Scientist: The surface this nanobody covers combines helices and strands of its target, a stress protein from Gammaproteobacteria.

The target is: MIKHVVLLNWKADVTPSQVEAVSAAFDALRQEIPEIVSYTFGPDAGIYRGNADYALIAEFRTEADLQAYVKHPRHQALMAEVTGPIMASFQSIQFKEGG

The starting binder is: AVQLQASGGGFVQPGGSLRLSCAASGFTSSLAGMGWFRQAPGKEREFVSAIFLDYGVEYYADSVKGRFTISRDNSKNTVYLQMNSLRAEDTATYYCAATTRYSPYTADKYDYWGQGTQVTVSS

Backbone model:
């Protein structure tokens, strides 16, 4: 199993409504890409200062499945058209878990 | 360190085309993205286009959408900017830049910069 973890930071003027649209887009993407084993996402809970704004955690069976997800047209469109316009930056990590 | 070598600038008539290239060398395994910024005389440097090297996602300034296309080679160490339907307002020095972060638009987030290549669009 491969865990794919993404932390996103928004631009300064991003509204809660825009963030809700991101979550809706991720919900739709979860249903469209069969390679996704699990897909969990949401805004930071506000417990600590200095955190990223939003997290996505995805799980894939293989590196090939992760690459299929990344290259999927619907995922590419999401990055370019939904998160891209409101995103200041993101970071990601992929780690392997026994499985 | 990463070094960026940009090329492909020149003189062209309005409506013409140019293709810019930017080759990265050195410690390139840390690079997340590469892109292009431009600066006309007396103006601030502005974002043109960027691509996330491994993700393949392309970003464009509104002023160039539909006219410019960014791409990368198989090594992901060279990016290209195909500039079509050029206008006088595209006249600028074009700078290639590279970033270790997934931040496509903001010049301050780009860690490495090329020397620039001049693009002049004039009748």
């Amino acid at each position: 199993m491969i865990k794919h973890v993404v932390l996103l930071n928004w631009k300064a003027d991003v509204t809660p409504s825009q963030v809700e649209a991101v979550s809706a887009a991720f919900d739709a993407l979860r249903q469209e890409i069969p390679e996704i084993v699990s897909y969990t996402f949401g805004p930071d809970a506000g417990i600590y200062r200095g955190n990223a704004d939003y997290a996505l955690i995805a799980e894939f069976r293989t590196e090939a499945d992760l690459q299929a997800y990344v290259k999927h047209p619907r995922h590419q469109a999401l990055m370019a058209e939904v998160t891209g316009p409101i995103m200041a930056s993101f970071q990601s990590i992929q780690f392997k878990e026994g499985g | 360190a990463v070094q960026l070598q940009a090329s492909g600038g020149g003189f062209v008539q309005p409506g013409g085309s140019l293709r810019l290239s930017c080759a990265a060398s050195g410690f390139t395994s840390s690079l997340a993205g590469m892109g292009w910024f431009r600066q006309a005389p007396g103006k601030e440097r502005e974002f043109v286009s960027a691509i996330f090297l491994d993700y393949g996602v392309e970003y464009y300034a509104d002023s160039v959408k539909g006219r410019f296309t960014i791409s990368r080679d198989n090594s992901k160490n060279t990016v290209y900017l195909q500039m079509n339907s050029l206008r006088a307002e595209d006249t600028a020095t074009y700078y290639c830049a590279a970033t270790t972060r997934y931040s496509p638009y903001t010049a301050d987030k780009y860690d490495y910069w090329g020397q620039g290549t001049q693009v002049t669009v004039s009748s």

How are variants judged?

Colleague: All structures and outcomes here are computed, not measured. Each variant is made from the running best and compared with it. Numbering is sequential, without an antibody scheme.

Scientist: In the binder's CDR2, Tyr55 rests on target Val70, Met79 and Phe90, hydrogen-bonding to Gln76 and Ser92, while binder Val57 meets target Met79 and Ala80. What do Y55P and V57I do to binding?

Colleague: Predicted binding becomes much weaker, and no reliable pose emerges. Proline may cost ring packing and distort the loop, but the substitutions aren't separated.

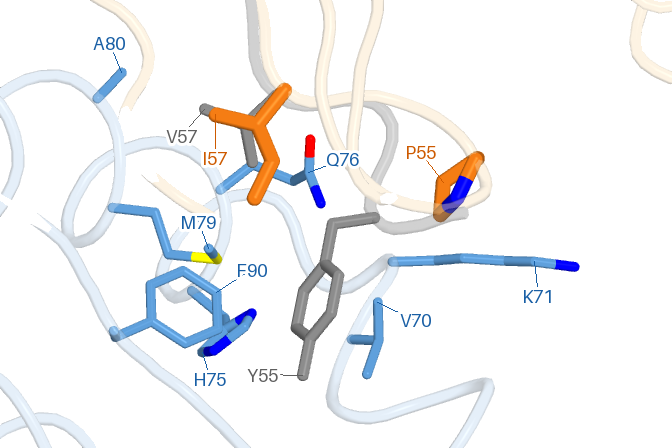
Y55P and V57I overlaid on the earlier pose near target Met79, with old side chains gray, new ones orange and target residues blue. Here and below, any dashes link polar atoms that lie close in one sampled model; the discussion ignores those that don't recur across predictions.

Scientist: In CDR3, Tyr102 lies against target Phe90, their backbones hydrogen-bonded. With Y102N, would the complex be more or less stable?

Colleague: Less stable, as modelled. The binder's placement becomes uncertain, so the ring may help seat this version of it.

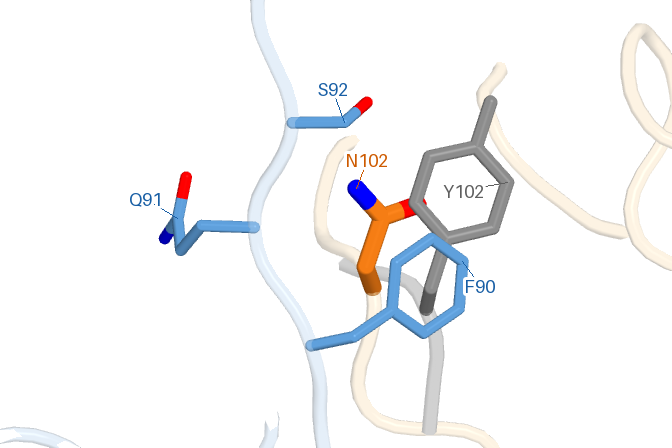
Y102N beside target Phe90, Gln91 and Ser92.

Scientist: Binder Phe52 touches target Met79, Met87 and Phe90, while binder Thr106 has no lasting contact. What happens to affinity with F52L and T106D?

Colleague: Predicted affinity rises sharply, making this the running best. Leu52 touches only target Phe90, and Asp106 remains unengaged. Binder Ser103 loses its hold on target Ala88 and Ser89, and binder Tyr105 stops packing against target Gly84. Those losses don't explain the gain, and neither substitution can be credited alone.

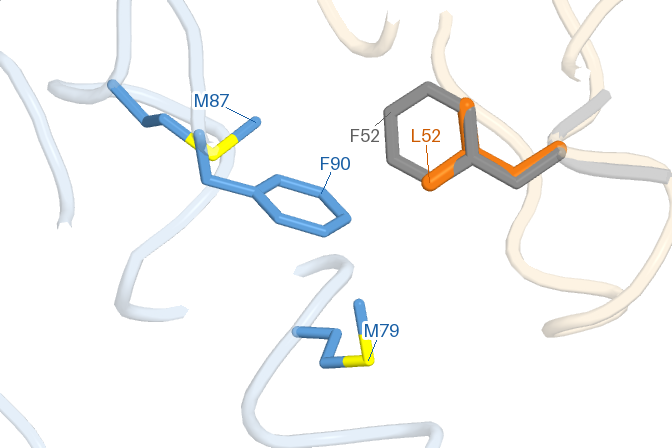
F52L beside target Met79, Met87 and Phe90.

Scientist: Binder Tyr102 still pairs with target Phe90. Could Y102F boost binding?

Colleague: No, it is expected to reduce binding greatly. Phe102 keeps the pairing and adds target Met87. Binder Tyr59 and Ser103 gain contacts, but binder Tyr105 loses target Lys11 and Gly84. Removing the hydroxyl may shift the loop unfavorably.

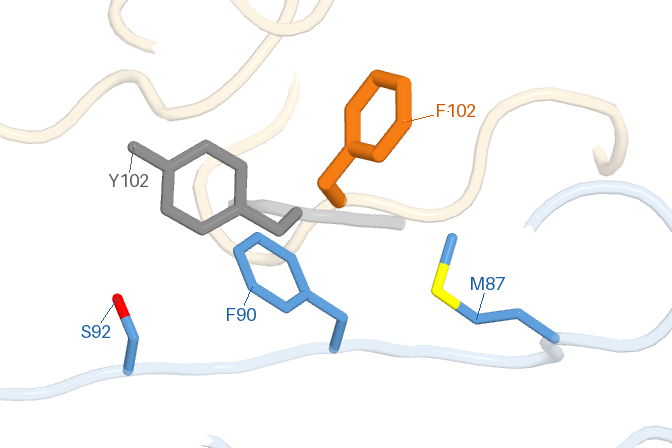
Y102F beside target Met87, Phe90 and Ser92.

Scientist: Binder Glu58 only grazes target Ala80. Would binding suffer with E58P?

Colleague: No, predicted binding holds about steady, and the running best stays. Pro58 grazes the same residue, so this side chain probably contributes little directly.

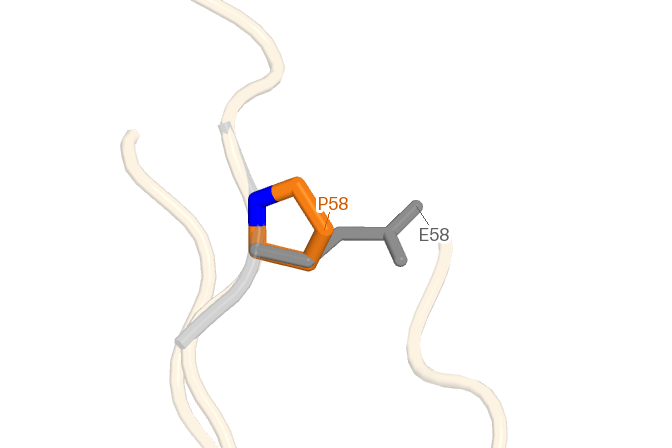
E58P, with no target residue near enough to draw.

Scientist: Does E58P, by target Ala80, bring stronger binding when combined with Y102N, at the pairing with target Phe90?

Colleague: Yes, stronger binding is predicted, and both are carried forward. Pro58 stays peripheral, while Asn102 keeps the backbone bond and packing. Since E58P alone is neutral, Y102N appears to supply the gain, possibly with the proline's help. It hurts the starting design, so its effect evidently depends on the surrounding sequence.

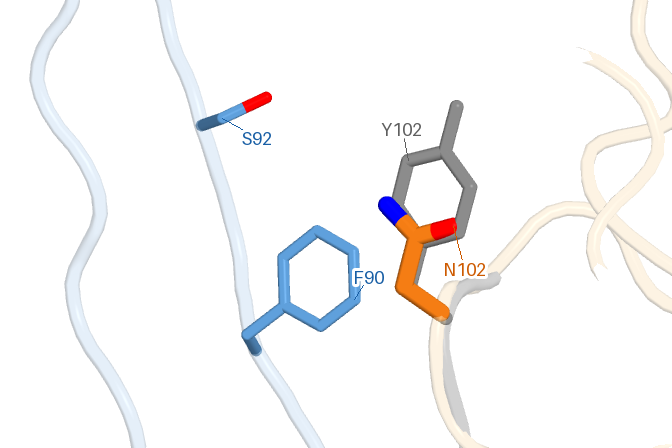
Y102N beside target Phe90 and Ser92.

Scientist: Binder Tyr105 leans on target Lys11 and hydrogen-bonds to the target backbone at Gly84. What consequence does Y105Q have?

Colleague: Modelled binding becomes weaker. Gln105 hydrogen-bonds to target Lys11 instead, which seems a poor trade for a broad ring.

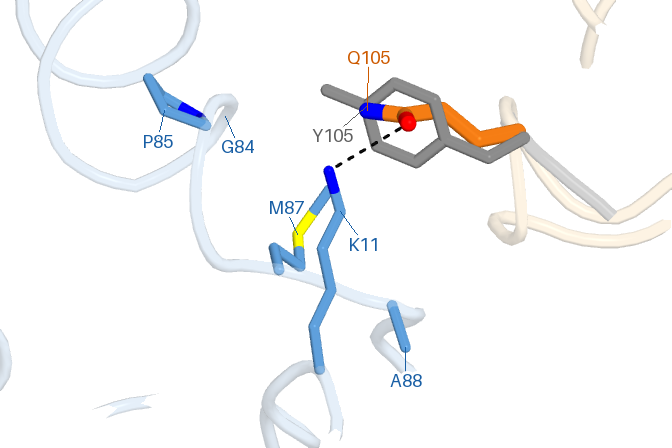
Y105Q beside target Lys11, Gly84 and Met87.

Scientist: Binder Thr99 has no consistent contact, and binder Ser103 brushes target Ala88 and Ser89. How stable is the complex with T99A and S103T?

Colleague: Less stable, in the prediction, although Thr103 now presses against target Ser89. The contacts don't explain the loss; either substitution might alter the loop's shape.

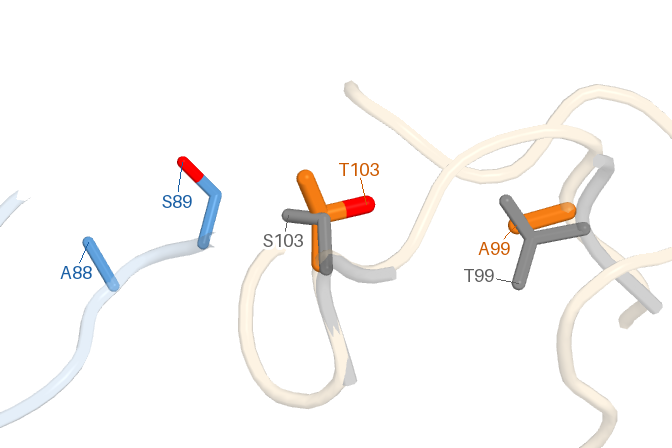
S103T and T99A, with target Ala88 and Ser89.

Scientist: Binder Pro104 sits on target Met87, next to binder Tyr105 at target Lys11 and Gly84. Where does affinity go with P104G and Y105R?

Colleague: Computed affinity falls steeply. Gly104 merely skims target Ala88, and Arg105 brings positive charge near target Lys11. Lost packing, a looser loop and repulsion could all contribute.

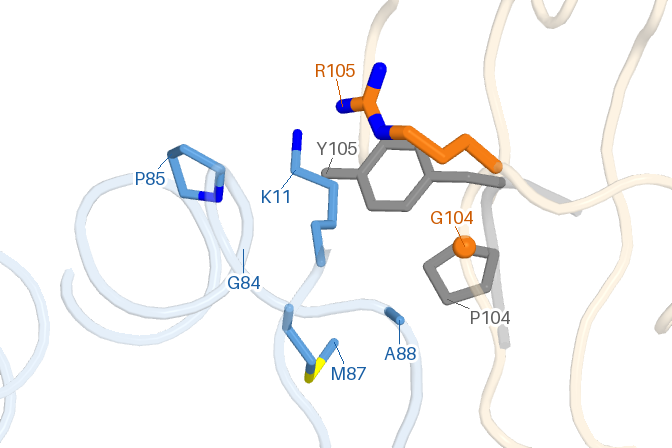
Y105R and P104G beside target Lys11, Met87 and Ala88.

Scientist: Binder Asn102 pairs with target Phe90. Could N102Q improve binding?

Colleague: No, predicted binding drops. Gln102 retains both the backbone bond and the packing, so the contacts give no reason. The longer amide may fit less well.

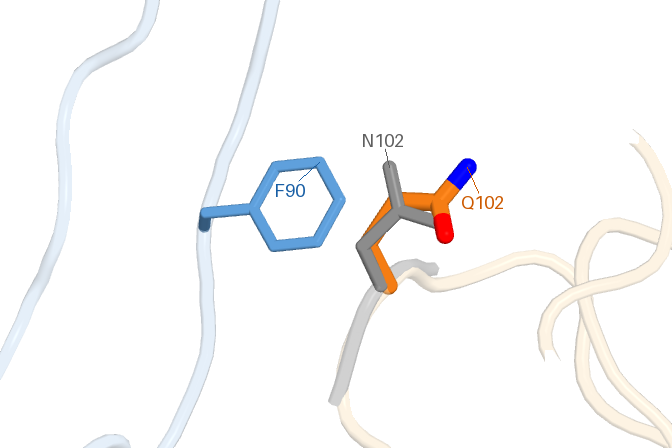
N102Q beside target Phe90.

Scientist: Binder Tyr55 now covers target Val70, Met79 and Phe90, with a backbone hydrogen bond to Gln76. Would binding suffer from Y55F together with N102R at the Phe90 pairing?

Colleague: Yes, badly, by prediction. Both positions keep those contacts, and Arg102 adds a hydrogen bond to target Ser92. The missing hydroxyl or arginine's size and charge might be responsible, but the contacts can't say.

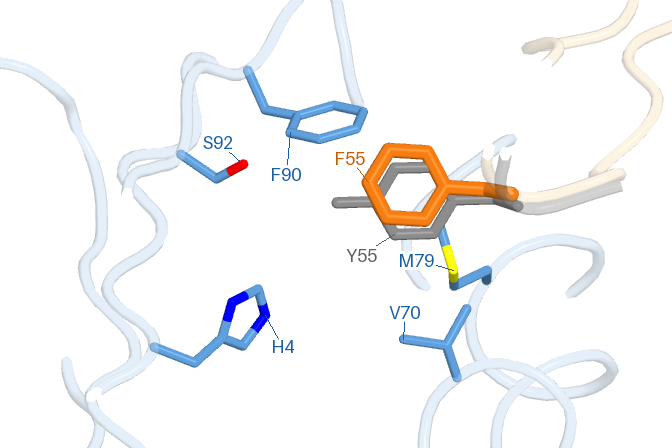
Y55F beside target Val70, Met79, Phe90 and Ser92.

Scientist: With binder Tyr55 on that patch and binder Tyr105 at target Lys11 and Gly84, do Y55M and Y105Q beat the running best?

Colleague: No, modelled binding weakens greatly. Binder Met55 loses target Phe90, binder Gln105 keeps only the bond to target Gly84, and binder Val57 leaves target Ala80. Y105Q already hurts alone, and flexible methionine probably covers the patch less well than a ring.

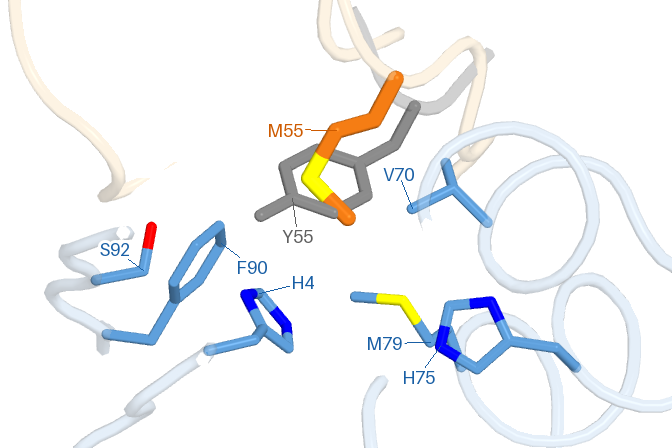
Y55M beside target Val70, Met79 and Phe90.

Scientist: What does Y55S alone do, replacing the ring that spans target Val70, Met79 and Phe90?

Colleague: Predicted binding becomes far weaker, with no dependable pose. Serine offers a hydroxyl but is presumably too short to cover that nonpolar surface.

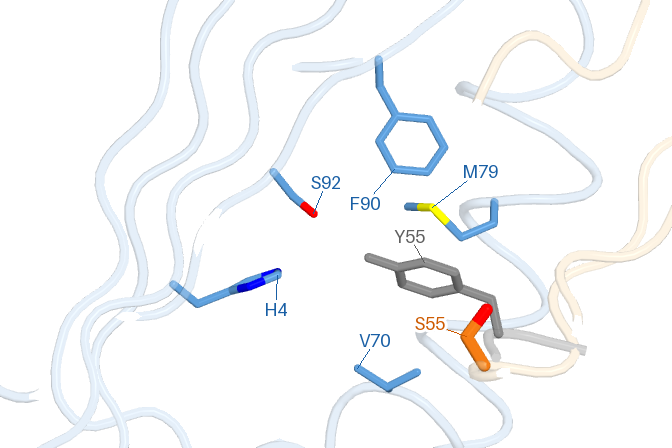
Y55S beside target His4, Val70, Met79 and Phe90.

Scientist: Binder Val57 contacts target Met79 and Ala80, and binder Pro104 contacts target Met87. Would V57L with P104S make the complex more or less stable?

Colleague: Much less stable, as computed, and its geometry is unresolved. Leucine might crowd the helix, or serine might relax a turn that proline holds.

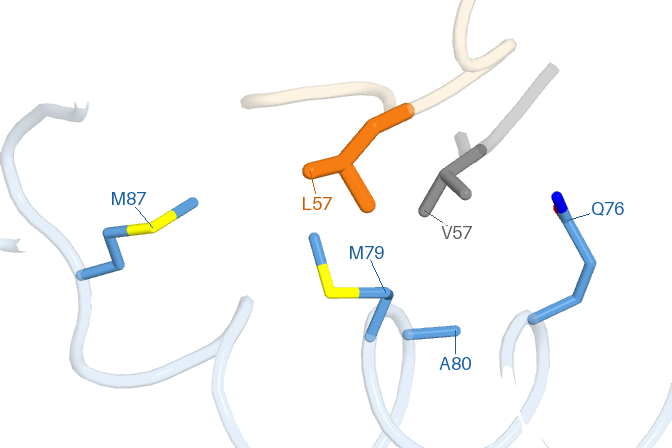
V57L beside target Gln76, Met79 and Ala80.

Scientist: What happens to affinity when Y55N and Y105G replace the rings at target Met79 and Lys11, respectively?

Colleague: Predicted affinity plunges, and the binder can't be placed with confidence. Removing both rings likely strips packing from both loops.

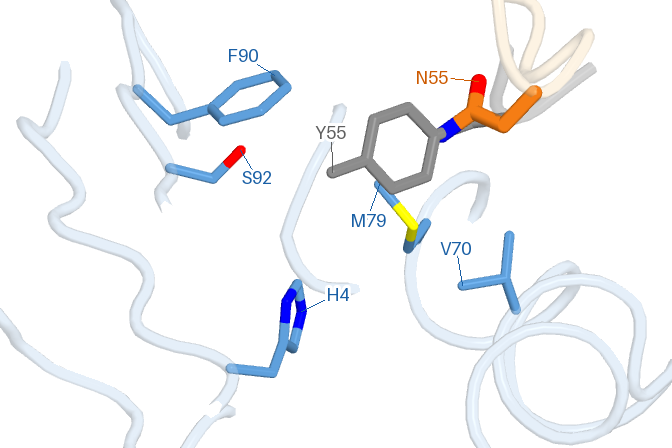
Y55N beside target Val70, Met79 and Phe90.

Scientist: Neither Ser29 in CDR1 nor Lys109 in CDR3 steadily touches the target. Could S29F with K109L boost binding?

Colleague: No, binding is expected to decrease. Neither new side chain engages, though binder Val57 gains target Gln76 and binder Ser103 gains target Ser89. That leaves the decline unexplained.

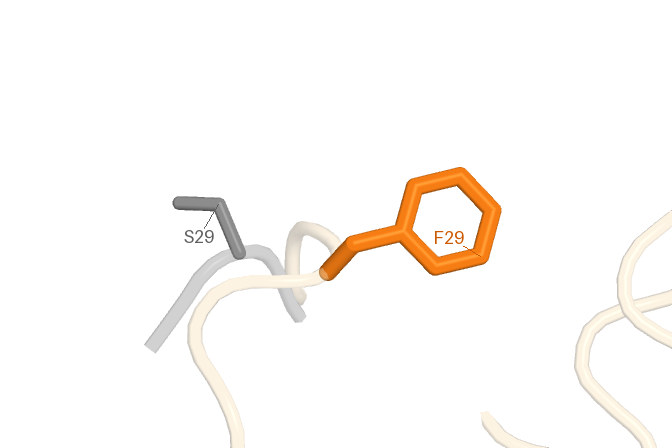
S29F, with the old binder overlaid on the new pose and no target residue near enough to draw.

Scientist: Binder Tyr55 covers the patch around target Met79, while binder Ser103 just reaches target Ala88 and Ser89. Would Y55I with S103M harm binding?

Colleague: Yes, predicted binding suffers severely, with no trustworthy pose. Branched isoleucine may replace a flat ring poorly, and methionine may be too bulky.

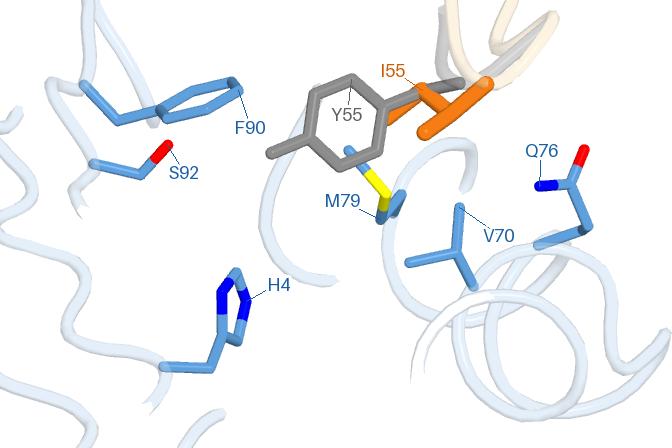
Y55I overlaid on the earlier pose beside target Val70, Met79 and Phe90.

Scientist: Do N102Y, at the pairing with target Phe90, and S103G, at the light contact with target Ala88 and Ser89, give stronger binding?

Colleague: No, computed binding is far weaker. Both positions keep their contacts, and binder Val57 adds target Gln76, so contacts don't explain it. The result fits a preference for Asn102 in this background, though glycine may also loosen the loop.

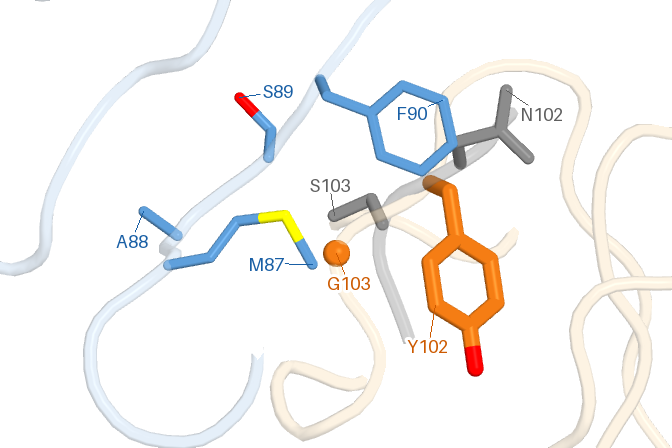
N102Y and S103G beside target Ala88, Ser89 and Phe90.

Scientist: Binder Tyr105 still rests on target Lys11 and bonds to the target backbone at Gly84. What consequence does Y105F have?

Colleague: Predicted binding becomes stronger, and this becomes the running best. Phe105 trades those contacts for packing against target Gly84 and Met87. Binder Asp54 gains a backbone hydrogen bond to target Lys71, binder Val57 reaches target Gln76, and binder Tyr59 leaves target Met87. Given glutamine's poorer result, the ring seems to matter more here than hydrogen bonding.

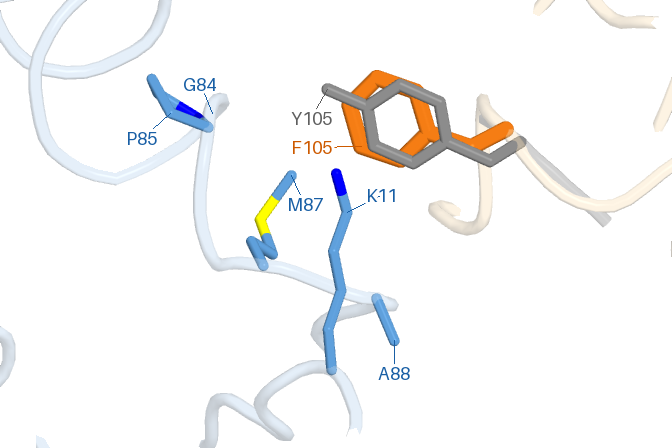
Y105F beside target Lys11, Gly84 and Met87.

Scientist: Which design is best overall?

Colleague: That one, carrying F52L, E58P, Y102N, Y105F and T106D. It has a confidently modelled interface and is predicted to bind far better than the start.

Its sequence is: AVQLQASGGGFVQPGGSLRLSCAASGFTSSLAGMGWFRQAPGKEREFVSAILLDYGVPYYADSVKGRFTISRDNSKNTVYLQMNSLRAEDTATYYCAATTRNSPFDADKYDYWGQGTQVTVSS

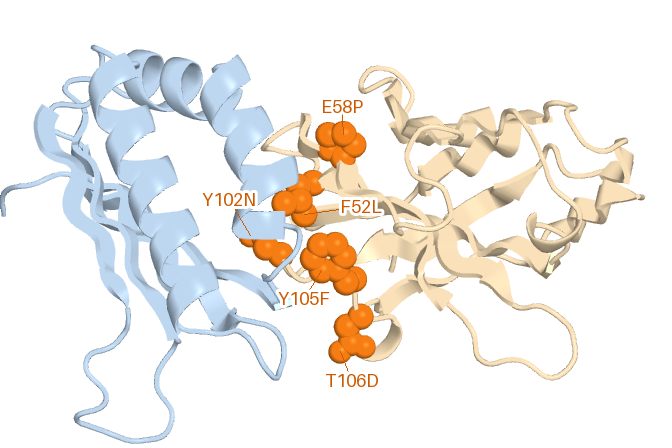
The final complex, with the target pale blue, the binder pale orange and side chains differing from the start as orange spheres.

Scientist: What does this target want from a binder?

Colleague: The predictions favor covering target Val70, Met79 and Phe90 with binder Tyr55; every variant replacing it fares much worse. Beside it, they favor modest nonpolar side chains, Val57 and Leu52, though leucine's benefit is inseparable from that of binder Asp106.

In CDR3, they favor backbone pairing with target Phe90 through a compact Asn102, once binder Leu52, Pro58 and Asp106 are present. They also favor keeping binder Ser103, a rigid Pro104 against target Met87, and a nonpolar ring, binder Phe105, over target Gly84 and Met87.

They disfavor removing the rings at binder positions 55 and 105 or lengthening Asn102. Variants that add glycine to this stretch of CDR3, positive charge near target Lys11, or nonpolar bulk away from the interface also fare poorly, though that evidence comes only from paired substitutions.